Side-chain changes in a nanobody directed at a GatB/YqeY domain

The target is a GatB/YqeY domain-containing protein from Candidatus Uhrbacteria.

Target sequence: MRLLRTALKNKQIDLMRELTEEDVLAVIRSQIKQSKDSIESFESANRNDLADKVKGELIFLERYLPAEMSDEDLEKTVREALALAGISAKVDMGRAMGAVMKAVAGKANGARVKAAVEHALE

Starting nanobody, numbered sequentially like the target: QVQLVETGGGLVQAGGSLRLSCVASGGIFDATNMGWFRQAPGKERDFVAGIEIKRGNPYYQDSVKGRFTISRDNAKNTVYLQMNSLKPEDTAVYYCKAVNEYGGYADGEYSVWGRGTLVTVSS

Predicted starting complex, target first:
């Protein structure tokens, strides 16, 4: 899949480090979202030929992901990870994100995690 | 308002060495990763080397492995690039970049670039 390999390479360059399994899953989830948006756009333009091509790629990508964590499970995971690490203040946001990203194990993207951590530290 | 300032560029003969420095100033330095890119005339900006600020793990483009070493001094908010065995192909403007993967952006990124420092390697 040429688009996925390019997205992974770009992410590695942007971060200036090797990608972890969590990083790879986050990139795949982003590609799935972009594919779903493209399918909707192509179908509304009556370009079902292009939509069907993207649907084929989407099926491949979806097979490699664990189920995404529910909002309820994410909130619970965030609270438990912060409590275990002894983190209760927004000044510790960097430590908080590190602890929680490990705990979610790629089942929620960084943006969802950041929002949940910010909410939990209110 | 983090600013990155590169120093240490200049003219050097092939086979020689230079040490680049990138100092972060003008605000709270909270990068998770820092590193170096370079741009030769007429070419796209290419990754050279990066380092994780907390753990110190370095990452190198294949073309510089064994010749370049990235390091950091967190007390001085500084990242270094030691460039040995320089070749004319290493001639470029070298840019420092800093990233905070967990900053306030929805995509989990915050990045800053330096102004660049010219390295010229003569035959």
């Amino acid at each position: 899949m040429r688009l996925l390999r390019t997205a992974l390479k770009n992410k590695q360059i942007d971060l200036m480090r090797e990608l972890t399994e969590e990083d790879v899953l986050a990139v795949i989830r982003s590609q799935i979202k972009q594919s779903k948006d493209s399918i909707e756009s192509f179908e509304s333009a009556n370009r079902n030929d292009l939509a069907d091509k993207v649907k084929g790629e989407l099926i491949f990508l979806e097979r490699y992901l664990p189920a995404e964590m529910s909002d309820e499970d994410l909130e619970k995971t965030v609270r438990e990870a912060l409590a275990l690490a002894g983190i209760s203040a927004k000044v510790d946001m960097g430590r908080a994100m590190g602890a929680v990203m490990k705990a979610v194990a790629g089942k929620a993207n960084g943006a969802r995690v950041k929002a949940a951590v910010e909410h939990a530290l209110e | 308002q983090v600013q990155l300032v590169e120093t240490g560029g200049g003219l050097v003969q092939a086979g020689g060495s230079l040490r680049l420095s990138c100092v972060a100033s003008g605000g709270i330095f909270d990068a998770t990763n820092m590193g170096w890119f370079r741009q030769a005339p007429g070419k796209e900006r290419d990754f050279v080397a990066g380092i994780e600020i907390k753990r110190g793990n370095p990452y190198y483009q294949d073309s510089v492995k064994g010749r370049f070493t990235i390091s950091r001094d967190n007390a001085k908010n500084t990242v270094y690039l030691q460039m040995n065995s320089l070749k004319p192909e290493d001639t470029a403007v070298y840019y420092c970049k800093a990233v905070n993967e967990y900053g306030g952006y929805a995509d989990g990124e915050y990045s800053v670039w330096g102004r660049g420092t010219l390295v010229t390697v003569s035959s």

All structures are computed, as is every verdict on whether a change strengthens, weakens or maintains binding; nothing is measured.

The first round makes N33L + E52Y + Y59E, and the variant ranks worse than the starting design. In that design, N33 of CDR1 lies against target R17, Y59 of CDR2 rests on target R17 and E18, and E52 has no regular partner. The variant has no reliable pose. A glutamate at position 59 could be repelled by target E18, but the three changes cannot be judged separately.

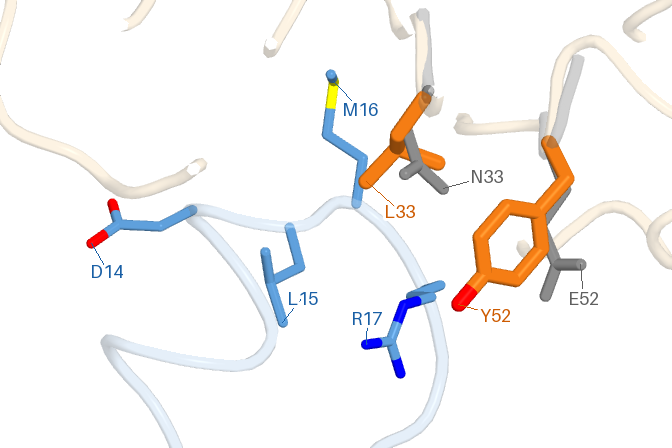
N33L and E52Y, overlaid on the earlier pose near target D14 to R17, with old side chains in gray, new ones in orange and target residues in blue. Throughout, dashed lines are the polar contacts of just the one model drawn; the text goes by what most predictions agree on, which may be fewer bonds.

With G50F + Y59W + E109Y, the prediction again falls behind the start. G50 of CDR2 only grazes target M16, and E109 of CDR3 has no settled contact. Larger rings at positions 50 and 59 might crowd the target's M16–E18 loop, although no dependable pose emerges to confirm this.

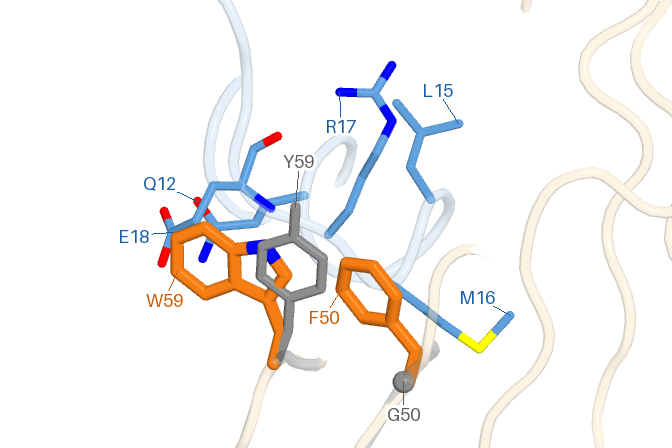
Y59W and G50F, overlaid on the earlier pose beside target Q12 and L15 to E18.

E52Y + Y59K + K97G + Y105F scores below the start. The original K97, in CDR3, hydrogen-bonds to the backbone of target D14 and lies along target M16, neither of which a glycine can reproduce with no side chain. Lysine at position 59 would also bring a positive charge near target R17. Y105 has no stable contact to lose. The placement is too uncertain to assign blame, and the starting design remains the parent sequence.

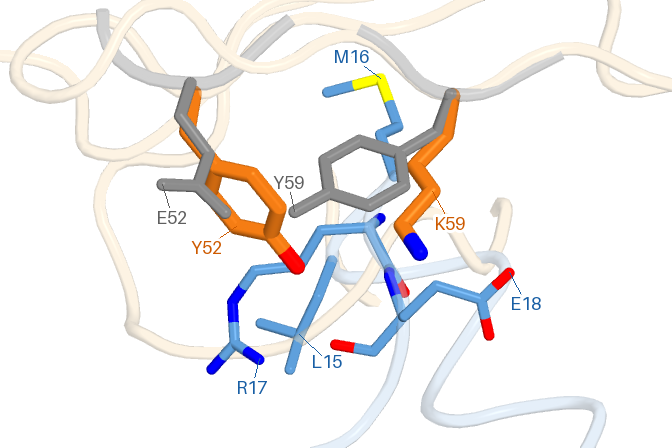
Y59K and E52Y, overlaid on the earlier pose near target L15 to E18.

The next round, N33K + Y102W + D107E, lowers predicted affinity. In CDR3, Y102 originally leans on target M97, while D107 is unengaged. Repulsion between the new K33 and target R17 is plausible, but remains a conjecture because the model finds no convincing arrangement.

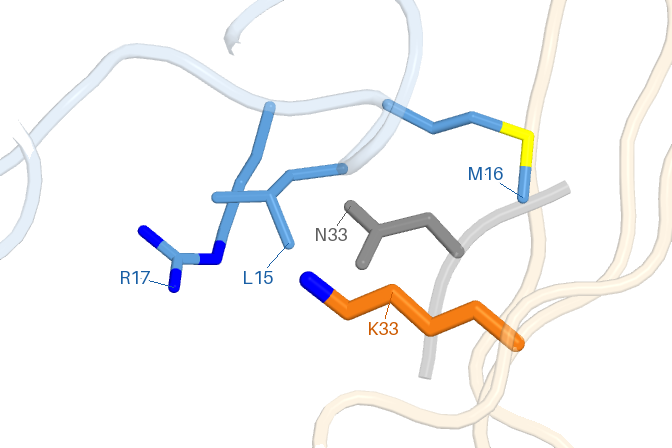
N33K beside target L15, M16 and R17.

Y102F alone ranks about level with the parent sequence. Phenylalanine keeps the contact with target M97, and its backbone forms a hydrogen bond to target K114. The tyrosine hydroxyl therefore seems dispensable in this pose. With no advantage, the change is not retained.

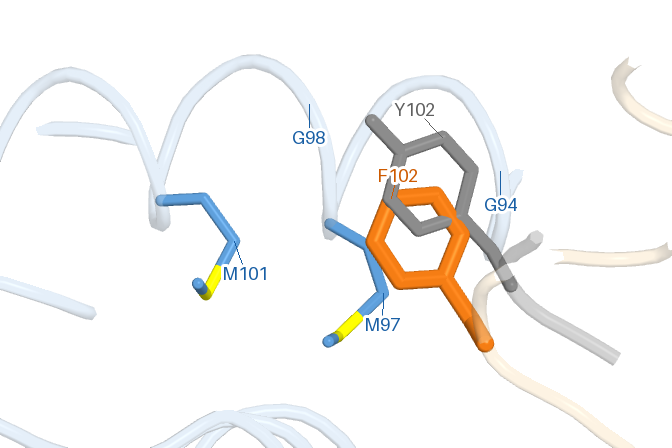
Y102F near target G94, M97, G98 and M101.

With E52W, the modelled interface improves. The unengaged glutamate of CDR2 becomes a tryptophan lying against target R17 and T20, and binder N33 gains a hydrogen bond to that arginine. A broad aromatic ring is a good partner for the long chain and flat, charged tip of arginine, which probably explains the gain. This variant becomes the parent sequence.

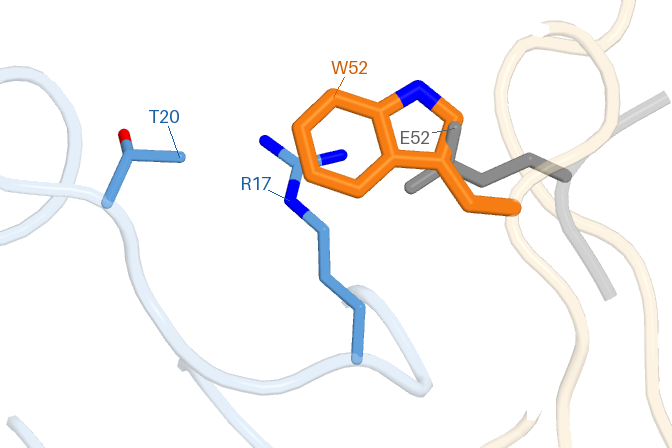
E52W with target R17 and T20.

N33T + Y105W + A106S + G108L comes out ahead in the prediction. The pose shifts, and CDR3 engages much more of the target. Whereas Y105 touched target K114, W105 settles among target M97, V100, M101, V104, G110 and V113 and hydrogen-bonds to the M97 backbone. This largely nonpolar helical surface suits a large ring.

Positions 106 and 108, previously without firm contacts, now take part. S106 touches target L15 and hydrogen-bonds to target D23 and, through its own backbone, to target K11. L108 covers target G110, A111 and K114. In CDR1, T33 trades the asparagine's hydrogen bond with target R17 for one with the backbone of target L15, while resting on M16 and R17. Binder D107 also gains a bond to the target G110 backbone. The four changes share the credit and are carried forward together.

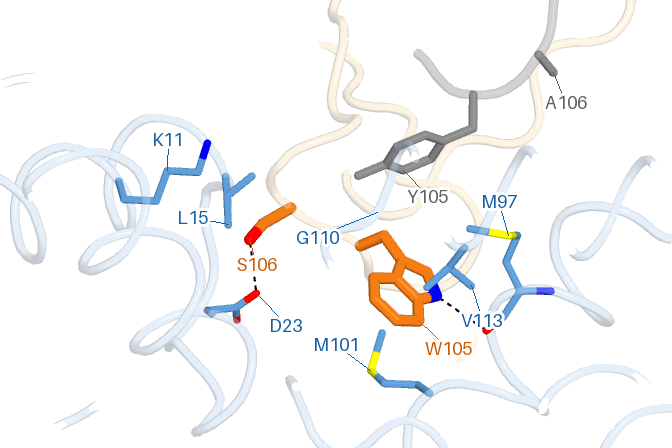
Y105W and A106S, with the old binder overlaid on the new pose, among target K11, L15, D23, M97, M101, G110 and V113.

After T33I + G35S + G103E, the modelled interface deteriorates sharply. Isoleucine lacks the hydroxyl with which T33 can bond to the target L15 backbone. Binder G35 skims target M16, and binder G103 skims target G94, G98 and M101, so there may be little room for side chains at either position. No trustworthy pose remains to distinguish these explanations.

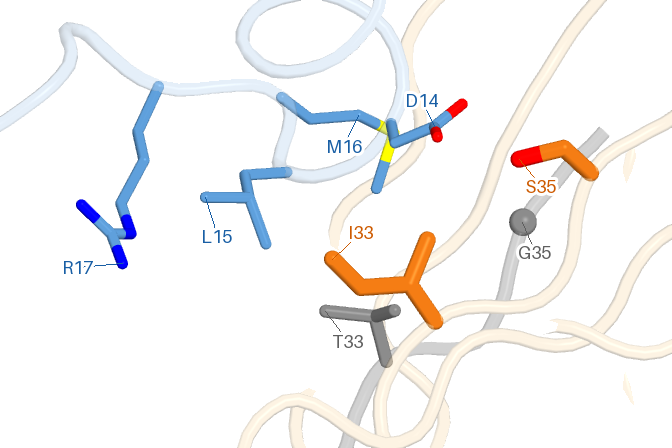
T33I and G35S near target D14 to R17.

Y102M + W105L + S106Y ranks far worse than the parent sequence. Y102 lay against target M93, M97 and K114, whereas methionine merely brushes the first two. L105 keeps target M97, M101 and G110 but loses the valines and the backbone hydrogen bond. Y106 still bonds to target D23 and reaches A26, yet gives up the backbone bond to target K11. Thinner coverage of the nonpolar surface is a likely contributor.

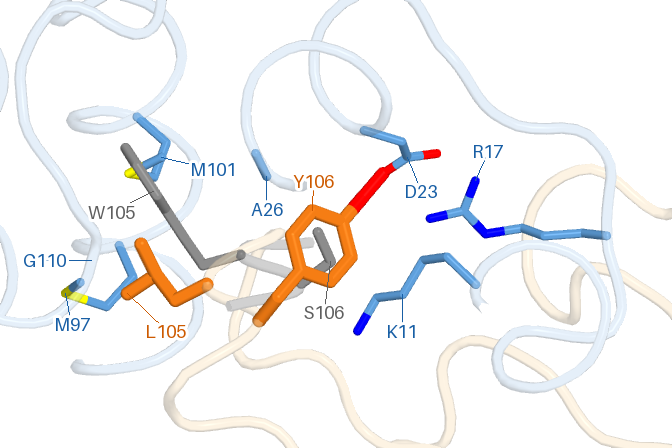
W105L and S106Y among target K11, R17, D23, A26, M97, M101 and G110.

For T32D + E101L + D107E, predicted affinity is higher. Binder E101 formed a salt bridge with target R17 but sat close to the like charge of target D23. Leucine removes that conflict while staying against target L15, and D32, at a previously idle CDR1 position, takes over the bridge to R17. The longer E107 keeps the bond to the target G110 backbone, touches target A26 and N109, and reaches target R29 in a salt bridge.

Better placement of negative charge appears to outweigh the loss of binder L108's contact with target A111, though no change is isolated. D107E also belonged to an earlier group that fell behind, so a group's result says little about each member. All three changes enter the parent sequence.

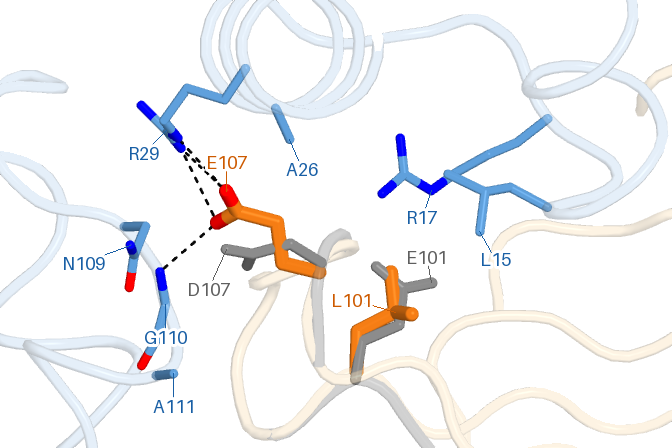
D107E and E101L near target L15, R17, A26, R29 and N109 to A111.

The single change E109H scores far below the parent sequence. By this stage binder E109 forms a salt bridge with target K11, despite lying near target D14. Histidine loses the bridge and rests on target L15, while binder L101 loses its own contact with that leucine. The attraction to the lysine seems to matter more than the nearby repulsion.

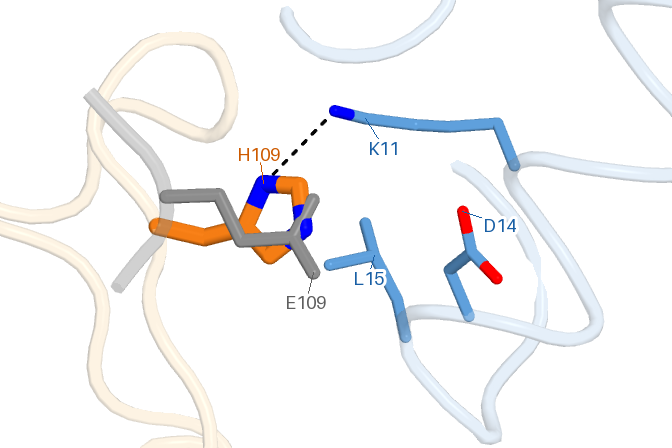
E109H with target K11, D14 and L15.

W52Y + L101Q + G104Y + S106K finishes far behind in the prediction. The smaller Y52 keeps target R17 but loses T20. K106 replaces the serine's hydrogen bonds with a salt bridge to target D23, at the price of a positive charge near target R17. Q101 adds a hydrogen bond to that arginine, and Y104, where glycine made only glancing contact, meets target M101 and bonds to the target K102 backbone. However, binder W105 slips from target V104 and V113, and binder T33 from R17. The new polar contacts apparently do not repay the disturbed packing.

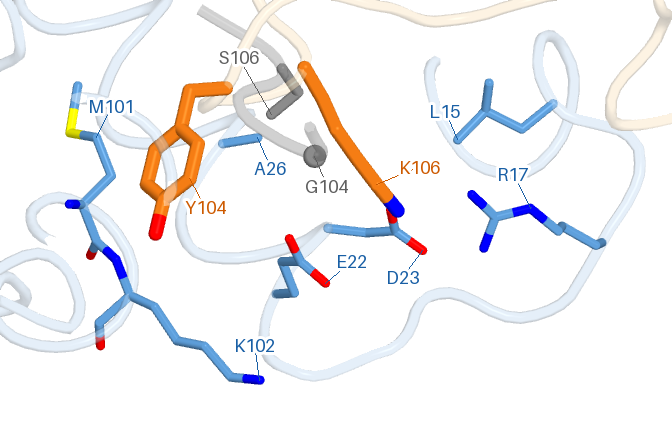
S106K and G104Y near target L15, R17, E22, D23, A26, M101 and K102.

Predicted affinity is lower with W105S. Of the surface that tryptophan covered, serine touches only target M101, and the bond to the target M97 backbone disappears. Binder L101 also leaves target L15. This single change supports a role for the large ring itself.

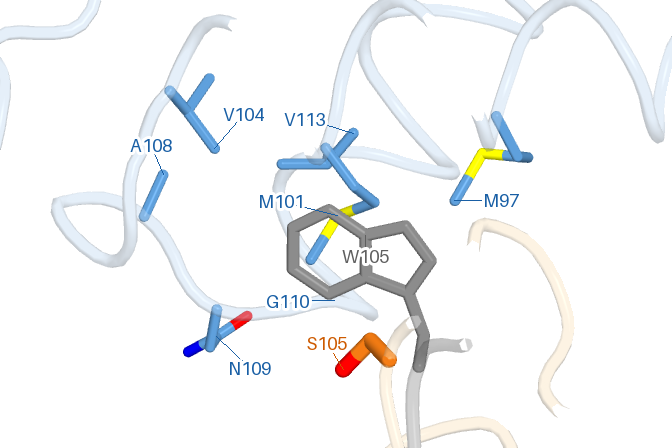
W105S near target M97, M101, V104, A108 to G110 and V113.

V99T ranks far worse, and the complex loses its well-defined pose. This CDR3 valine only lightly touches target D14, L15 and M16 in the parent sequence, so its contacts do not explain the size of the effect. Threonine has nearly the same shape, which suggests that a hydroxyl is unwelcome here or upsets the loop.

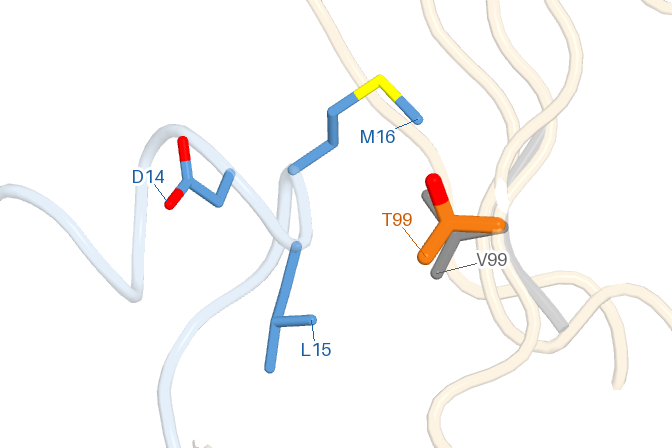
V99T, overlaid on the earlier pose beside target D14, L15 and M16.

The W105Y variant scores below the parent sequence. Tyrosine retains target M97, M101, G110 and V113 but loses V104 and the backbone hydrogen bond. Being aromatic is apparently not enough: tryptophan's wider ring system and its NH group seem to fit better.

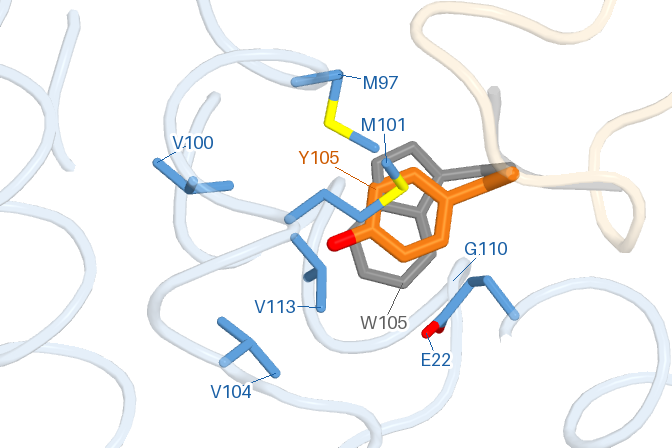
W105Y near target E22, M97, V100, M101, V104, G110 and V113.

The best design is the one reached in the tenth round, carrying T32D + N33T + E52W + E101L + Y105W + A106S + D107E + G108L. It ranks far better than the start, and its interface is predicted with confidence.

Final sequence: QVQLVETGGGLVQAGGSLRLSCVASGGIFDADTMGWFRQAPGKERDFVAGIWIKRGNPYYQDSVKGRFTISRDNAKNTVYLQMNSLKPEDTAVYYCKAVNLYGGWSELEYSVWGRGTLVTVSS

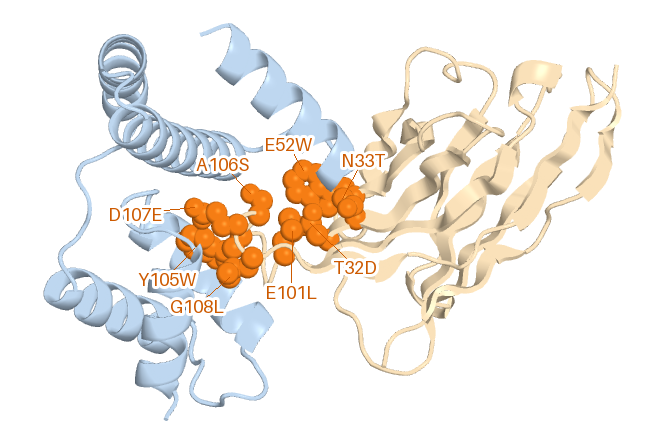
The final complex, with the target in pale blue, the binder in pale orange and side chains that differ from the start as orange spheres.

The predictions favor a binder that holds two regions of this target. Around the target's M16–R17 loop, they favor tryptophan at binder position 52, with an acid at 32 and a small hydrogen-bonding side chain at 33. Framework F37 and F47, together with Y59 and K97, enclose target M16 in the final model, although none was changed alone. On the nonpolar surface around target M97 and M101, tryptophan at 105 is preferred to tyrosine or serine, with L108 covering the edge.

Between these regions, the favored design has nonpolar residues at 99 and 101, a small hydroxyl at 106 for target D23, and glutamates at 107 and 109 for target R29 and K11. The clearest changes to avoid are shrinking W105, making V99 polar and removing the charge of E109. Evidence from grouped changes argues more tentatively against positive charge near target R17, negative charge beside target D23, and added bulk at the binder glycines that lie close to the target.